Scientist: This site mixes greasy side chains, charged ones and an exposed stretch of backbone. How does a nanobody cover the first while giving the others polar partners? The target is a LytR/AlgR family response regulator transcription factor from an unclassified Algoriphagus, possibly just one domain.

Target sequence: MDNKKANTSAIHNNLFIRENGCLIKIKIDEIEFINTEDVNLKIYLKSKQYTLRNPVKDLMRKLPENQFKKVHKFYIVNLKNIETIKRTEIKINRVIIPLSRHYYNEISTSIKKQTISRNQIQ

Starting nanobody: QVQLQESGGGLVQAGGSLRLSCAASGTTLSDYAVGWYRQAPGKQREWVAGIFGGGSTHYADFVKGRFTISRDNAKNTVFLQMNSLKPEDTAVYYCNRGAIHTSSTSGPWGKGTQVTVSS

Colleague: The structures and the binding outcomes are all computational predictions, not experimental measurements. Numbering is sequential along each chain, with no antibody scheme.

Initially, the binder's CDR1 lies against target H72, K73 and F74, and CDR2 meets target E89, I96 and P98. CDR3 pairs its backbone with target R94 and I96, and its R97 forms a salt bridge with target E37.

Scientist: Does S103G+S104R+S106Q, in CDR3, damage the interface?

Colleague: No, it likely benefits binding, and this variant becomes the working design. Binder Q106 reaches target Y44 and hydrogen bonds to Q49, where serine had no stable partner. R104 newly grazes target residues 45 to 48, while G103 loosens a contact with target R94. Glutamine's reach may help, but the swaps share the credit.

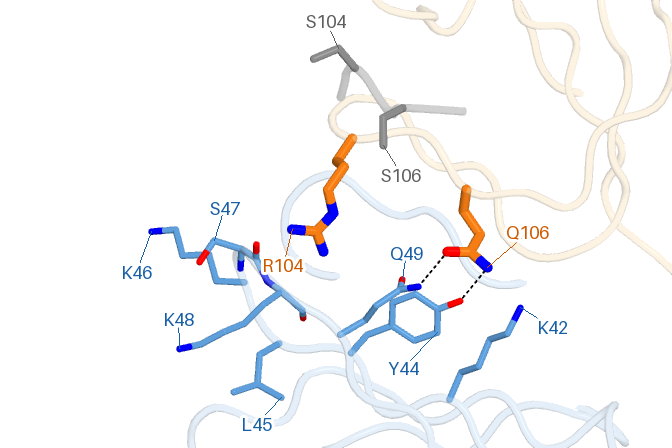
S104R+S106Q near target Y44 and L45 to Q49, with old side chains gray, new ones orange and target residues blue. Each close-up shows one of several predicted models, with close polar atoms joined by dashes; the text goes by what most predictions agree on, which may be fewer bonds.

Scientist: Is S56N+R97N favourable or unfavourable?

Colleague: Strongly unfavourable, by prediction. Binder S56 in CDR2 hydrogen bonded to target E89, and R97 paired with target E37. Asparagine is too short and neutral to replace that arginine, a plausible cost, though the variant has no reliable placement to inspect.

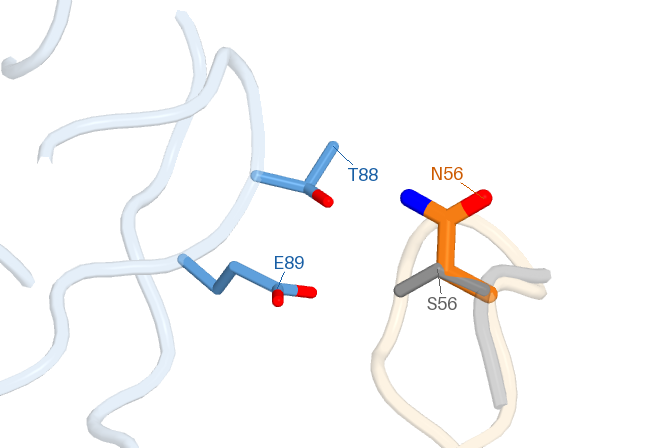
S56N beside target T88 and E89, overlaid on the earlier pose.

Scientist: What happens with R97N+T102D?

Colleague: Binding probably deteriorates sharply, and the pose is uncertain. The salt bridge is again forfeited. Binder T102 in CDR3 also hydrogen bonded to the backbone of target R94, and aspartate lacks its hydroxyl donor. Either could matter.

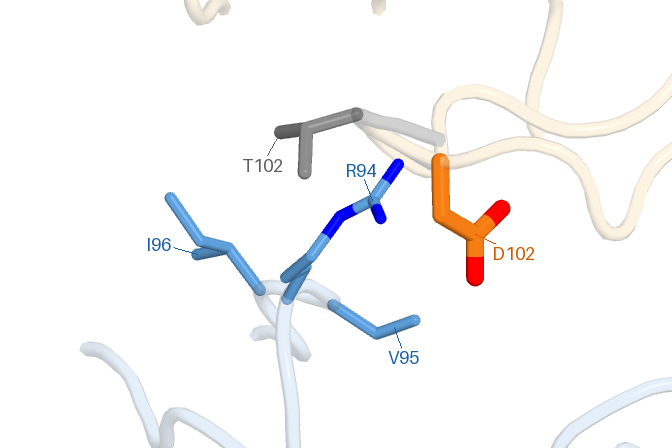
T102D with target R94, V95 and I96.

Scientist: Is H101I+R104W worth it?

Colleague: Probably not; binding is predicted to fall steeply. Binder H101 rested against target Y44 and V95, while R104 skimmed a stretch containing two target lysines. Losing the flat histidine ring or adding bulky tryptophan might disturb CDR3, but no dependable pose emerges.

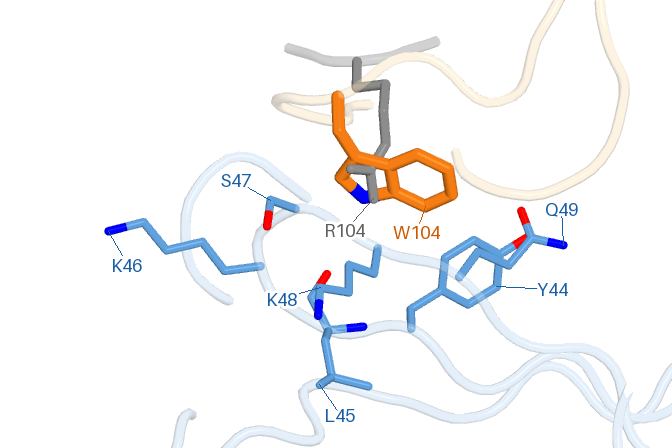
R104W alongside target Y44 to Q49.

Scientist: Might F52L+R104S bind more poorly?

Colleague: No; binding should be similar, and the working design stays. Leucine keeps the contacts binder F52 made from CDR2 with target E89, I96 and P98, so the ring seems dispensable. S104 has no lasting partner and binder Q106 loses target Y44 and Q49. Binder I100 and T102 gain contacts with target I96 and R94, perhaps compensating.

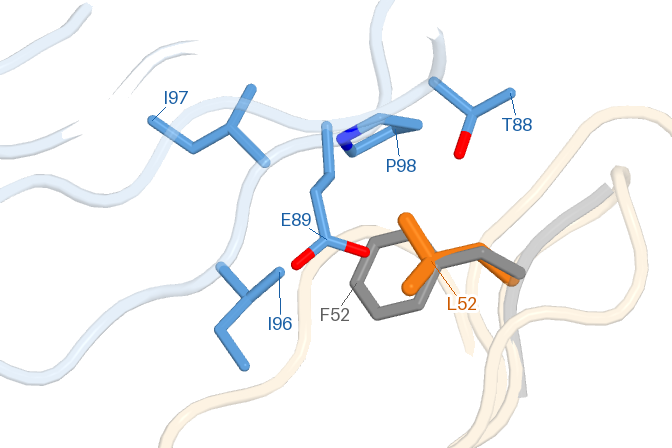
F52L with target E89, I96 and P98.

Scientist: Does A99L+I100L harm the interface?

Colleague: Yes, binding likely suffers badly. In CDR3, A99 nestled against target Y75 and I97, with a backbone hydrogen bond to Y75, and I100 paired with target I96's backbone. Leucine may not fit where a methyl group did, although the variant cannot be placed reliably enough to tell.

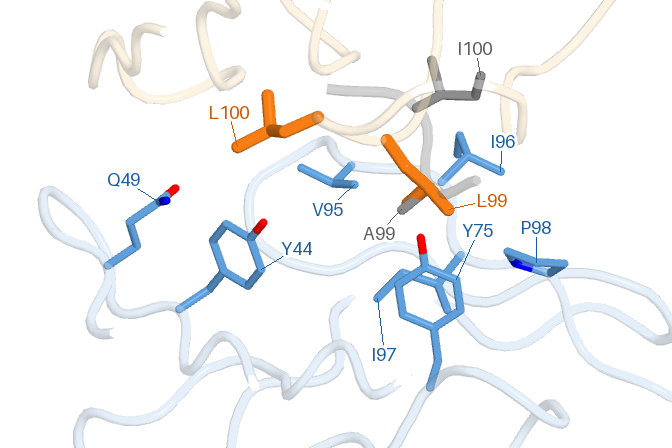
A99L+I100L among target Y75, I96 and I97.

Scientist: Which way does G54L+R104Q go?

Colleague: It is predicted to be very unfavourable. Binder G54 only brushed target T88, and R104's contacts were also light, so lost contacts explain little. The CDR2 loop may need glycine's conformational freedom, but the new pose is unresolved.

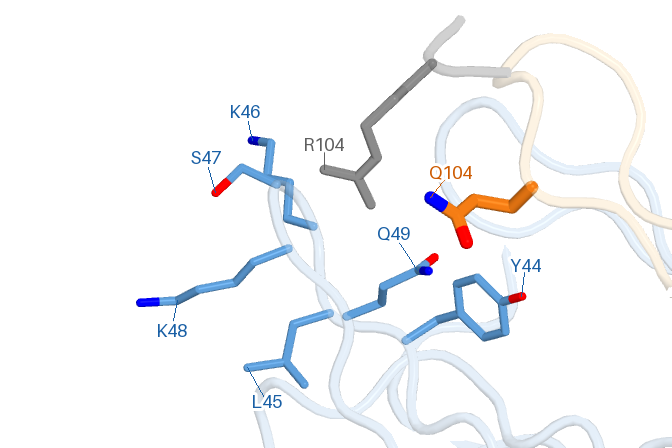
R104Q near target L45 to K48, overlaid on the earlier pose.

Scientist: What does S56P do?

Colleague: Binding probably drops a long way, with no trustworthy pose. Proline removes the hydroxyl that bonded to target E89, removes a backbone NH and constrains CDR2. The cause could be either lost bonding or altered loop shape.

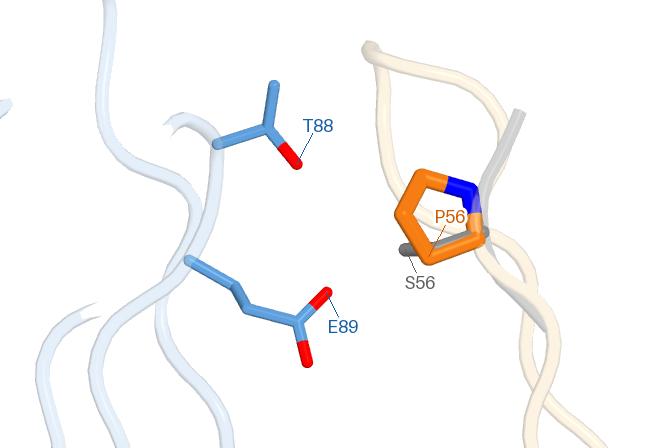
S56P next to target T88 and E89, overlaid on the earlier pose.

Scientist: Is F52V worth having?

Colleague: Probably, yes. A gain in binding is predicted, and it joins the working design. Binder F52 touched target E89, I96 and P98; valine sits against T88 and E89, while binder I100 gains side-chain contact with target I96. The smaller residue may let neighbouring loops settle better, though leucine, paired with R104S, brought no net gain.

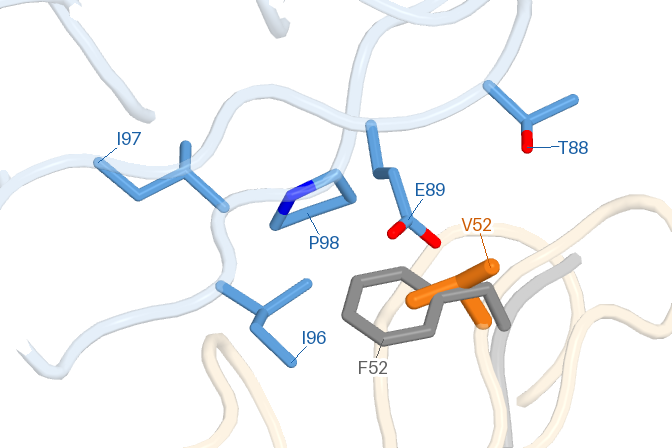
F52V with target T88, E89, I96 and P98.

Scientist: Would G98L weaken binding?

Colleague: Yes, much poorer binding is expected. Binder G98, in CDR3, lay just within reach of target Y75 and P98. The variant has no credible placement, but I infer that this position lacks room for leucine or needs glycine's backbone flexibility.

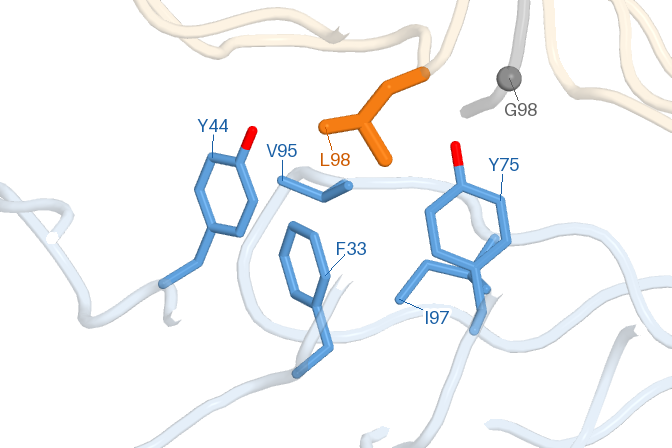
G98L near target Y75, V95 and I97.

Scientist: Does R97H+T102N hurt?

Colleague: Yes, binding likely suffers greatly. Binder H97 hydrogen bonds to target E37 in place of the salt bridge. N102 keeps backbone pairing with target R94 but loses threonine's additional hydrogen bonds, and binder Q106 leaves target Y44. New contacts from binder Y32 to target E37 and binder V52 to target P98 apparently cannot compensate.

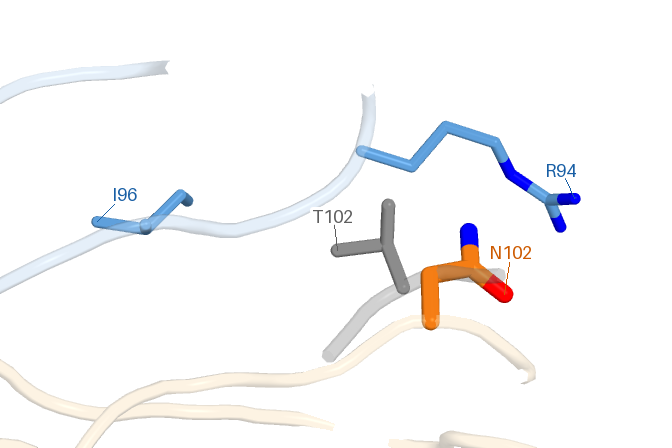
T102N with target R94 and I96.

Scientist: How about A33N, in CDR1?

Colleague: Unfavourable in the predictions, though less drastically. Alanine only grazed target I96 and P98; asparagine hydrogen bonds to I96's backbone and presses against P98. The added contacts don't explain the decline. Stripping water from an amide beside nonpolar residues may cost more than the bond repays.

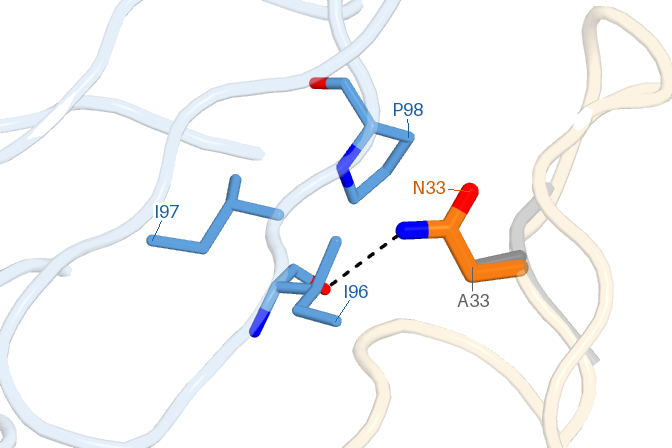
A33N against target I96, I97 and P98.

Scientist: What happens when CDR2 carries V52F+G53R+S56D?

Colleague: Binding probably deteriorates severely, and the pose is in doubt. This undoes the helpful valine, puts a long cation where glycine had no regular contact, and sets an acid where binder S56 lightly touched target T88 and E89. Repulsion from E89 is plausible, but cannot be separated from the other effects.

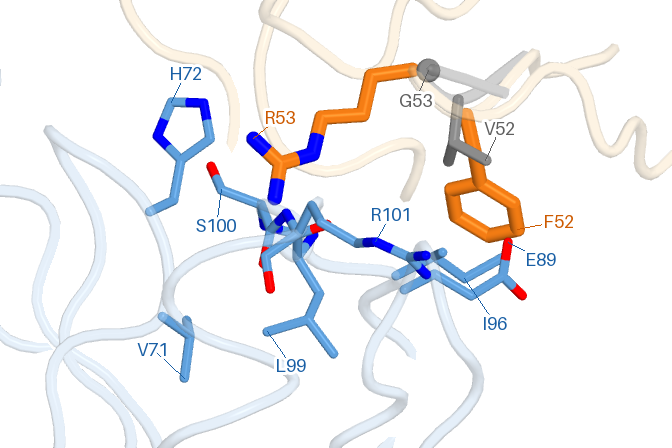
V52F+G53R near target H72, E89 and I96, overlaid on the earlier pose.

Scientist: Any value in H58G+G98F?

Colleague: Probably not; a large fall in binding is predicted. Binder H58 in CDR2 hydrogen bonded to target E89 and leaned on I96, and glycine has no side chain for either job. Phenylalanine may also crowd binder position 98, as suspected for leucine. The model cannot place this variant convincingly.

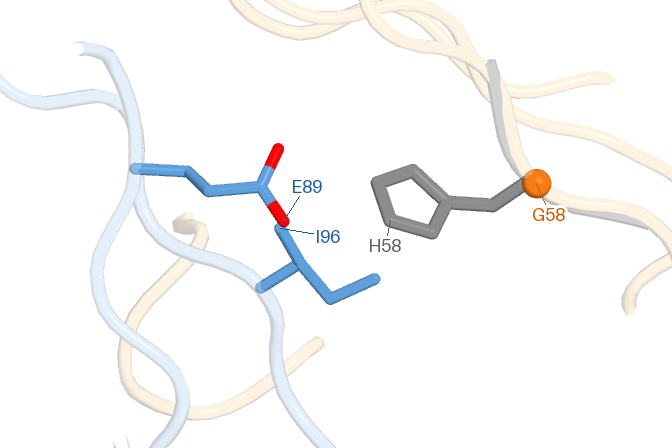
H58G by target E89 and I96, overlaid on the earlier pose.

Scientist: Might Y32F+I100M bind less well?

Colleague: No; it should bind better, and it becomes the working design. In CDR1, F32 keeps tyrosine's contacts with target H72 and F74. M100 keeps both backbone pairing and side-chain contact with target I96, while binder V52 loses target E89. These contacts don't explain the gain. Shedding a hydroxyl or gaining methionine's flexibility might improve the fit.

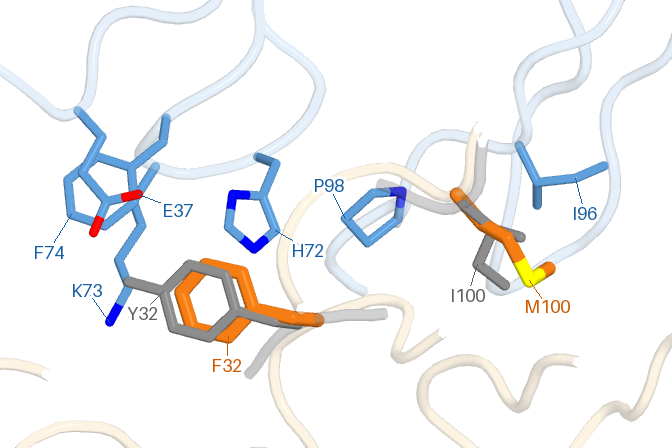
Y32F+I100M with target H72, F74 and I96.

Scientist: Is F32L+R97V damaging?

Colleague: Yes, binding likely suffers heavily. Leucine only skims target H72, F74 and P98, where the ring sat firmly against the first two. Valine abandons the salt bridge with target E37. Binder V52 regains target E89, seemingly small recompense for weakening both aromatic contact and charge pairing.

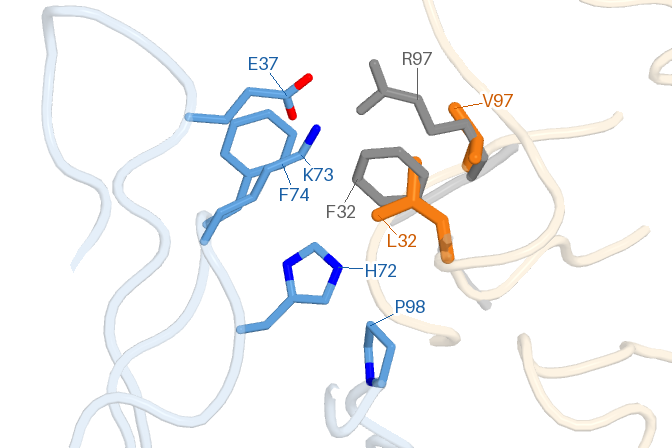
F32L+R97V with target E37, H72 and F74.

Scientist: Is M100V+H101Y+T102Q favourable?

Colleague: It is predicted to be markedly unfavourable. Backbone pairing survives, but binder V100 loses side-chain contact with target I96, and Q102 loses the extra hydrogen bonds to target R94. Y101 keeps target V95 while trading Y44 for F33. Binder A99 also loses target Y75, suggesting that the swaps together shift CDR3.

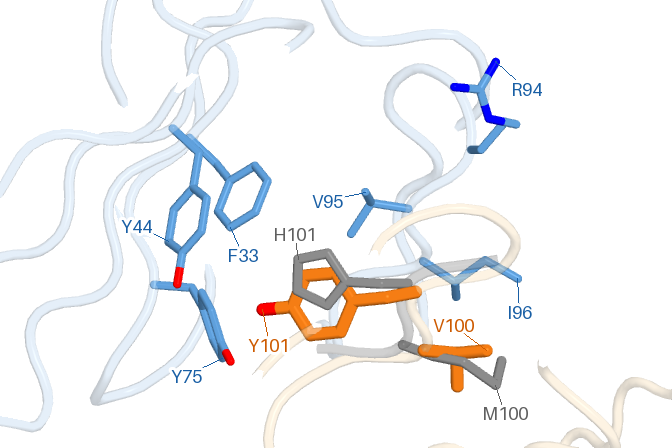
M100V+H101Y among target F33, Y44, V95 and I96.

Scientist: Which design comes out best overall?

Colleague: The one carrying Y32F+F52V+I100M+S103G+S104R+S106Q. It is predicted to bind far better than the start, with a confidently modelled interface.

Final sequence: QVQLQESGGGLVQAGGSLRLSCAASGTTLSDFAVGWYRQAPGKQREWVAGIVGGGSTHYADFVKGRFTISRDNAKNTVFLQMNSLKPEDTAVYYCNRGAMHTGRTQGPWGKGTQVTVSS

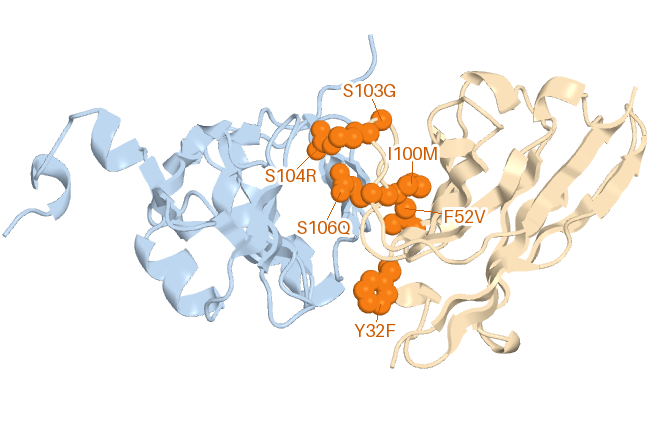
The whole final complex, with the target pale blue, the binder pale orange and side chains that differ from the start as orange spheres.

Scientist: So what does this target want from a binder?

Colleague: The predictions favour a CDR3 that pairs its backbone with target R94 and I96. Along it, they favour small binder G98 and A99 near target Y75, hydrophobic M100 against target I96, and T102's hydroxyl for R94's backbone. Binder H101 and Q106 both meet target Y44. Binder R97 supplies a long cation for target E37; every variant replacing it fares much worse, although each carries another swap.

Elsewhere, they favour an aromatic ring at binder 32 against target H72 and F74, beside the backbone hydrogen bond from binder D31 to H72. Binder 52 suits compact valine, which ends up against target P98, while binder S56 and H58 provide hydrogen bond donors for target E89.

The clearest things to avoid in the binder are leucine at 98, proline at 56 and asparagine at 33. Evidence from combined swaps also argues against enlarging A99, replacing the CDR2 glycines, or giving up R97's charge or T102's hydroxyl.